# Interface replacements in an antibody Fv designed against a DUF4280 protein

The binder covers a surface of strands and adjoining loops on a DUF4280 domain-containing protein from Flavobacteriaceae, where aliphatic side chains lie among charged and polar ones. All structures and effects described here are computational predictions, assessed at the interface and not measured.

Target: MEDYIVVESATMQCKYGSVESSFLNSEDHGFKIEDKNPILDSNVNICDFIFCCLHKKACEFETLEKKWLNTANSGTAEGKYITTKSVLLCKQGGVISIVNSGQDCIIEKAGTLKIVGLK

Starting Fv: VH: QVQLVQSGAEVKKPGASVKVSCKASGYTFTDYDLNWMRQAPGQGLEWMGWIDIEFNIIKYADKFQGRVTFTLDTSISTAYMELSRLRSDDTAVYYCARPEERGTGFAYWGQGTLVTVSS VL: DVVMTQSPLSLPVTLGQPASISCRSSQSLDSSDVPSYLHWYLQKPGQSPQLLIYKISNRASGVPDRFSGSGSGTDFTLKISRVEAEDVGVYYCMQEQPTTATFGQGTKLEIK

A model of the two together, with the target as the first chain:
Amino acid sequence: MEDYIVVESATMQCKYGSVESSFLNSEDHGFKIEDKNPILDSNVNICDFIFCCLHKKACEFETLEKKWLNTANSGTAEGKYITTKSVLLCKQGGVISIVNSGQDCIIEKAGTLKIVGLK
Amino acid sequence: QVQLVQSGAEVKKPGASVKVSCKASGYTFTDYDLNWMRQAPGQGLEWMGWIDIEFNIIKYADKFQGRVTFTLDTSISTAYMELSRLRSDDTAVYYCARPEERGTGFAYWGQGTLVTVSS
Amino acid sequence: DVVMTQSPLSLPVTLGQPASISCRSSQSLDSSDVPSYLHWYLQKPGQSPQLLIYKISNRASGVPDRFSGSGSGTDFTLKISRVEAEDVGVYYCMQEQPTTATFGQGTKLEIK
């Protein structure tokens, strides 16, 4: 799988969750990709996953650590960007992974140009 | 039939390093966690750390942080534990083990690898 | 870190009699902000450890029903209703959380 920087419109899944989720917020750090904010490793504010198949009950997502793991090497003074390889650990034993980076690159002009998302 | 087969016994001098292998068979290697333990002669079991193989997430017990390194070769379904700057009190049998499922204890154990550190 | 303390450390038992092993945690497993699980292992002489009981009271596959586990909070017990010769070995409790684990120091069960 190609390694893309994750932006605010990304979706994610939990290994044991019943639905995909998304980020609750994002912050402008002065750099945008496709007019969207990249996500820093410190942004752990995500929607829950409704049902937990591991514990057979409603999702009680809460981060085990306060940051994403497997980040990009680049970032800001406030943290590193996360990528499609980044993961977030759940206190309940789940692993949250990125489903899509949120980067969509179809540019229409007098000829059609397709662009793979920025890594 | 799940099997974990470890490398053979080793004799090392203080200050050297040792690398113990754990080869998995009978299951999909990347679907299950792996844990490393050790047991000094006549002593109890001691947990050394954990690895989520699917996402390559590693946690070391505090006692071993800075001296132990877990690595993987998923192409041959093999995990490695390397312990550096060996001391005589590192003489032990080293085990790898995996659970049936996360949170259910360690159902499958390797046969153990005796590492002897003698001055 | 959670510290697991077993008692007794040595347990001589007469064949056919019951045996009981205690395990205490330094922190309540019920009040932890992460899931905390208690498991029991047997290490027979010259063998690798084998899982006996997981999540306090569930017997692992192939474990005889003479083995049972109970407890909550900080206090946990493994019971053997009738000790057999094959039960000789060292018994360990283990606390497990999502990325960590801690063993007790072990209880050596011997036949008198």

Binder residues are marked HC (heavy chain) or LC (light chain), and unmarked residues belong to the target. Numbering is sequential along each chain and follows no antibody scheme. Each mutant is made from, and compared with, the reference: the best design up to that point.

## CDR-H2 and the aliphatic patch

Mutant HC F55Y is predicted to be neutral for binding. The original phenylalanine lies against target V87, V95 and S97 and makes a backbone hydrogen bond to N70. Tyrosine covers the same surface, although that bond is no longer seen. Either aromatic ring appears to suit the patch, with no net benefit from the hydroxyl. The starting design remains the reference.

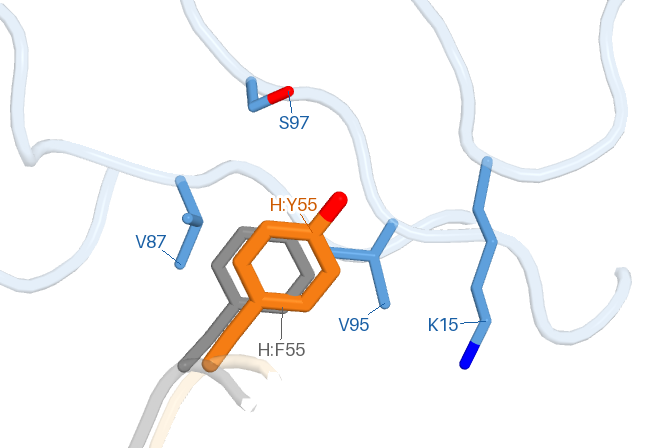
HC F55Y, with the old side chain in gray, the new one in orange, and target K15, V87, V95 and S97 in blue. Here and below, any dashes link polar atoms that lie close in one sampled model; the text counts only contacts that most of the models share.

The predicted effect of HC I57Q, judged against the reference, is a reduction in binding. Isoleucine rests on target V87 and L89, whereas the glutamine mutant cannot be placed on the target reliably. A polar amide is probably a poor substitute for a branched hydrocarbon against these nonpolar side chains. Isoleucine stays.

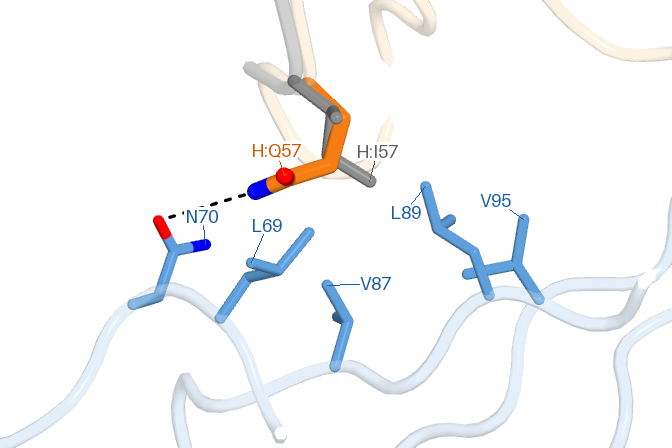
HC I57Q beside target L69, N70, V87, L89 and V95.

With HC D52K, predicted binding weakens. The aspartate only grazes target V95, and the lysine mutant yields no dependable bound arrangement, so contacts offer little explanation. A long, positively charged side chain may be hard to accommodate beside the patch. The replacement is dropped.

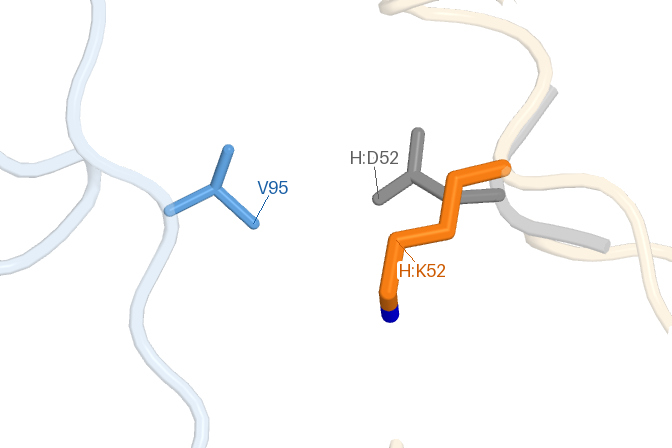
HC D52K near target V95.

## The CDR3 loops

Mutant LC Q97D, in CDR-L3, is computed to be unfavorable for binding. The glutamine has no persistent contact with the target, and with aspartate the binder's placement becomes uncertain. The cause may be indirect, such as the new charge disturbing the loop. Glutamine is retained.

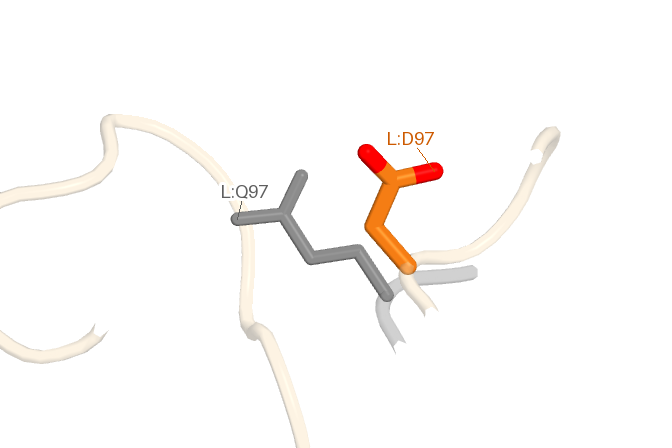
LC Q97D, with no target residue close enough to be drawn.

The effect of HC R102K on predicted binding is an improvement. In CDR-H3, the arginine hydrogen-bonds to the backbone of target G93 but also brings its positive charge close to K15. Lysine instead nestles against G93 without that close approach. Relief of charge repulsion plausibly outweighs the lost hydrogen bond. This mutant becomes the reference.

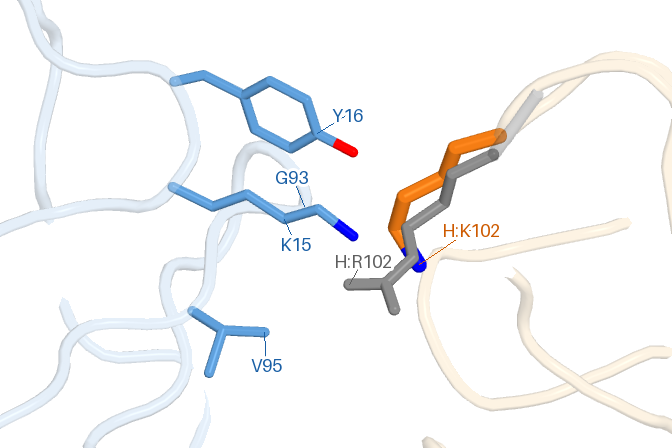
HC R102K with target K15, Y16, G93 and V95.

## The CDR1 loops and neighboring contacts

With LC D33Q, modelled binding holds steady. The CDR-L1 aspartate forms a salt bridge with target K91, and glutamine makes a hydrogen bond to the same lysine. A neutral polar partner thus seems to serve about as well as a charged one. The reference keeps its aspartate.

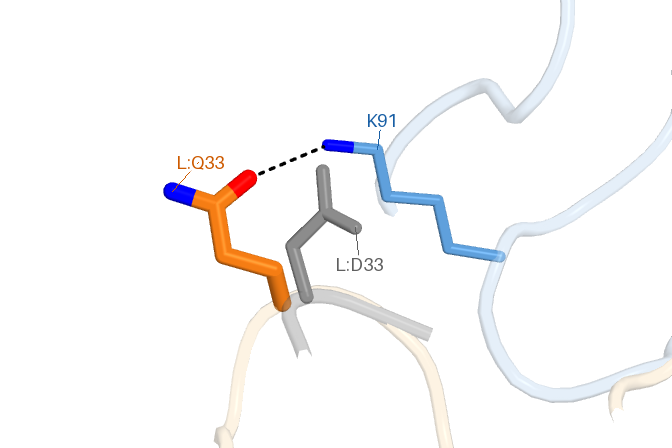
LC D33Q next to target K91.

Mutant HC I57N/LC P35Q is predicted to be unfavorable for binding. In the reference, HC I57 lies across target L69, V87 and L89, which asparagine scarcely reaches. LC P35 rests on Q92, while glutamine there contacts both H55 and Q92 and forms a hydrogen bond between its backbone and that of K91. Nearby, LC D33 gains packing against K91, and LC V34 against L64.

The replacements are not separated, but lost nonpolar packing in CDR-H2 is the likelier liability, consistent with HC I57Q. The pair is not carried forward.

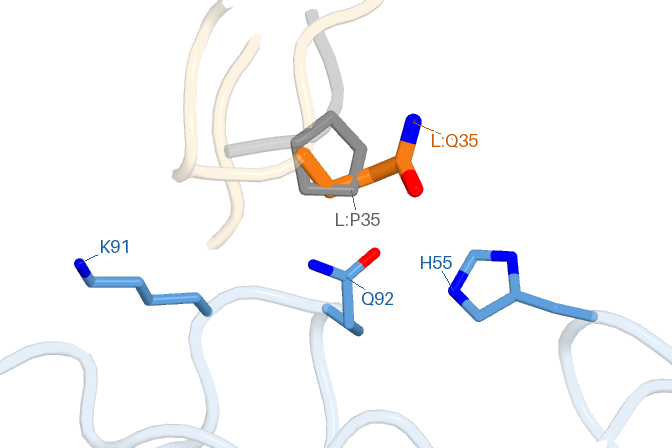
LC P35Q with target H55, K91 and Q92.

Judged against the reference, the computed effect of LC Y37F on binding is neutral. Both rings merely brush target H55, so the hydroxyl appears dispensable. Elsewhere in CDR-L1, LC D33 and LC P35 gain packing against K91, but LC D33 also approaches the negative charge of E62. These changes may offset each other. Tyrosine stays.

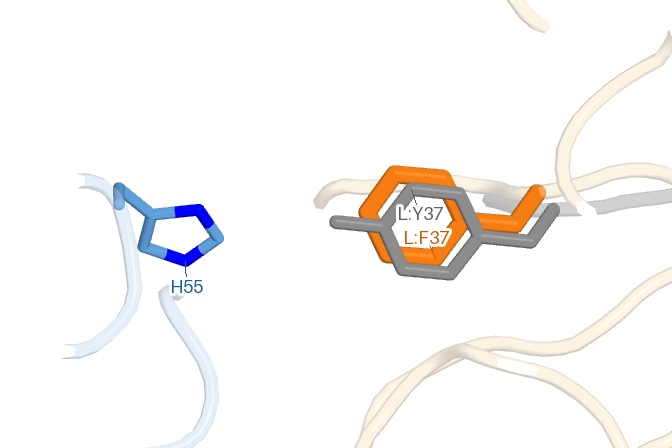
LC Y37F near target H55.

With HC D31N, predicted binding is essentially unchanged. This CDR-H1 position makes only marginal contact with target K15, as either acid or amide. The aspartate forms no salt bridge, which may explain why removing its charge matters little. The reference stands.

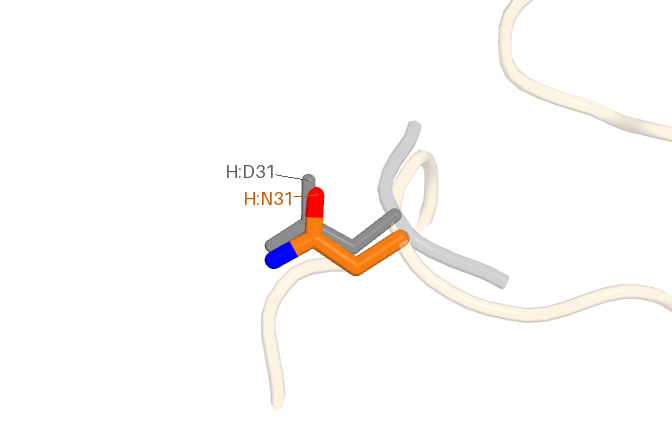
HC D31N, shown without target residues because none lies near enough.

## The surface around target K91, Q92 and G93

Mutant HC G103F is predicted to be favorable for binding. Glycine at this CDR-H3 position makes no sustained target contact, whereas phenylalanine sits against L54, H55, Q92 and G93. The ring apparently fills unused space, offering a broad nonpolar face to the leucine and histidine. Because G93 lacks a side chain, a flat ring can also approach the target backbone there. The replacement joins HC R102K in the reference.

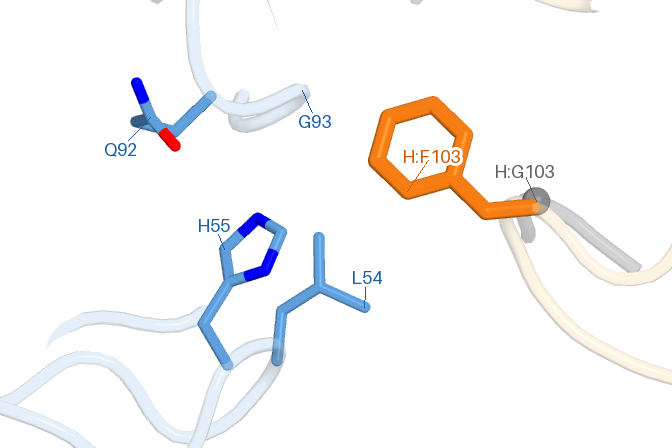
HC G103F with target L54, H55, Q92 and G93.

The effect of HC D52N/LC P35Q on modelled binding is an improvement over the reference. HC N52, like the aspartate before it, only skims target V95. LC Q35 preserves the contacts that proline now makes with H55 and Q92 and adds a main-chain hydrogen bond with K91. Unlike proline, glutamine has a backbone NH and a freer backbone, either of which could permit this bond. Meanwhile, LC V34 gains contact with L64, and HC I57 exchanges L89 for L69.

The new bond is a plausible contributor, but neither replacement is tested alone, so the gain belongs to the pair. Both enter the reference.

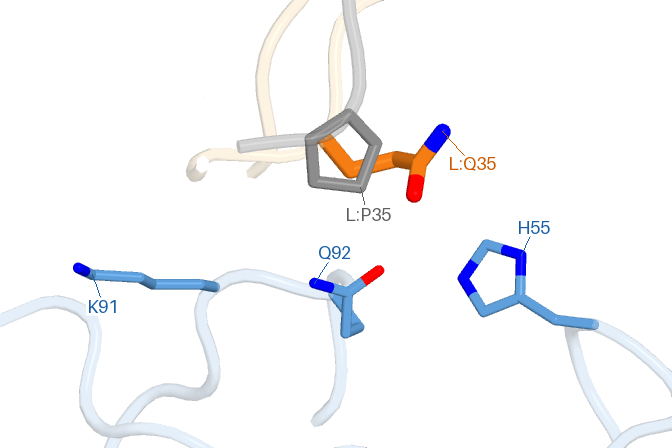
LC P35Q alongside target H55, K91 and Q92.

With LC T99V, expected binding holds steady. The CDR-L3 threonine lies at the limit of contact with target L64 and L89. Valine, similar in shape but with a methyl in place of the hydroxyl, settles against L64. That added contact seems too modest to matter, and threonine is retained.

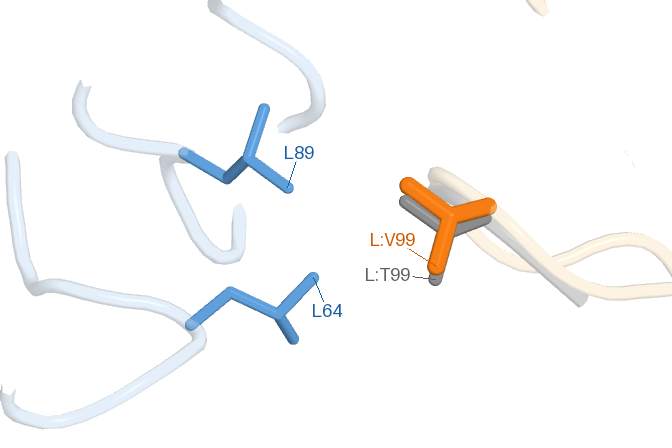
LC T99V near target L64 and L89.

Mutant LC P98D/LC T99V is computed to be unfavorable for binding. The binder adopts a different pose. Where proline lies against target K91 and G93, aspartate hydrogen-bonds to Y16, and the valine now meets Y16 and C53. Since LC T99V alone is neutral, LC P98D is implicated, at least in this combination. Proline may supply both a compact nonpolar contact and a loop shape that aspartate cannot maintain. Neither replacement is kept.

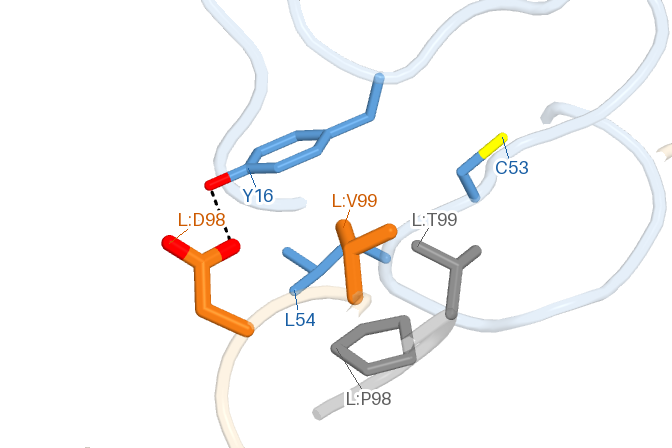
LC P98D/LC T99V with target Y16, C53 and L54, the old binder superimposed on the new pose.

The predicted effect of HC F103N is a large reduction in binding. Phenylalanine spans target L54, H55, Q92 and G93, but asparagine keeps only faint contact with L54 and H55. Together with the glycine comparison, this suggests that the site rewards a large nonpolar surface, which a short amide cannot provide. Phenylalanine stays.

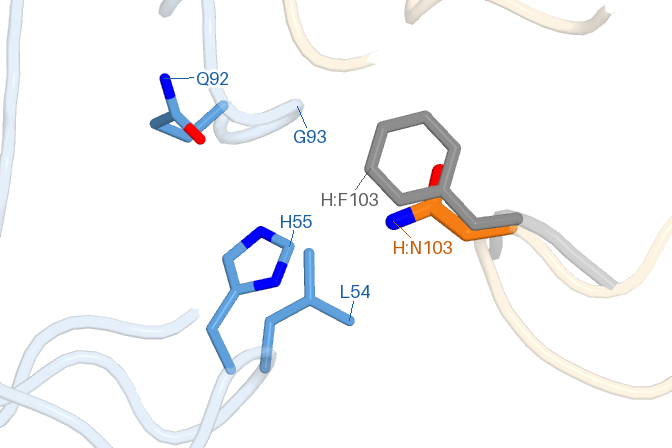
HC F103N with target L54, H55, Q92 and G93.

## The interface as a whole

The best design carries HC D52N/HC R102K/HC G103F/LC P35Q. Its predicted binding is far better than that of the starting Fv, and its interface is modelled with moderate confidence.

Final Fv: VH: QVQLVQSGAEVKKPGASVKVSCKASGYTFTDYDLNWMRQAPGQGLEWMGWINIEFNIIKYADKFQGRVTFTLDTSISTAYMELSRLRSDDTAVYYCARPEEKFTGFAYWGQGTLVTVSS VL: DVVMTQSPLSLPVTLGQPASISCRSSQSLDSSDVQSYLHWYLQKPGQSPQLLIYKISNRASGVPDRFSGSGSGTDFTLKISRVEAEDVGVYYCMQEQPTTATFGQGTKLEIK

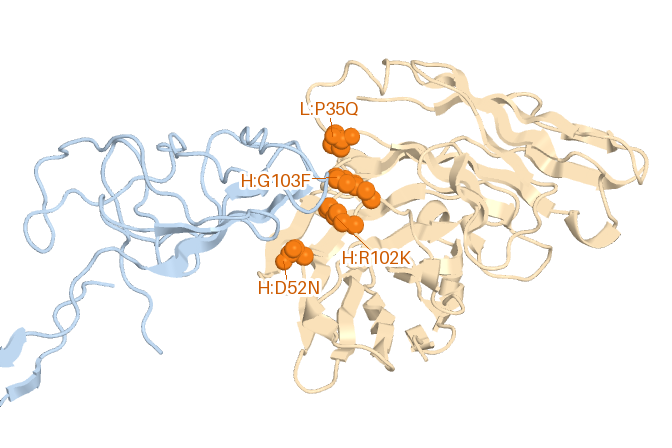
The final complex, with the target in pale blue, the binder in pale orange, and side chains that differ from the start as orange spheres.

The predictions favor nonpolar coverage of two target regions. The surface formed by L54, H55, Q92 and G93 is best served by the aromatic ring of HC F103, with lysine preferred to arginine at HC 102. The aliphatic patch around V87 suits an aromatic residue at HC 55 and a branched hydrocarbon at HC 57.

Around these, LC V34 and LC P98 supply compact packing, and HC K59, which is never varied, pairs with target E65. Target K91 accepts either an acid or an amide at LC 33. It also shares a backbone hydrogen bond with LC Q35, which is favored in combination with HC N52.

The predictions argue against polar amides at HC 57, glycine or asparagine at HC 103, lysine at HC 52, aspartate at LC 97 or LC 98, and probably a positive charge close to target K15.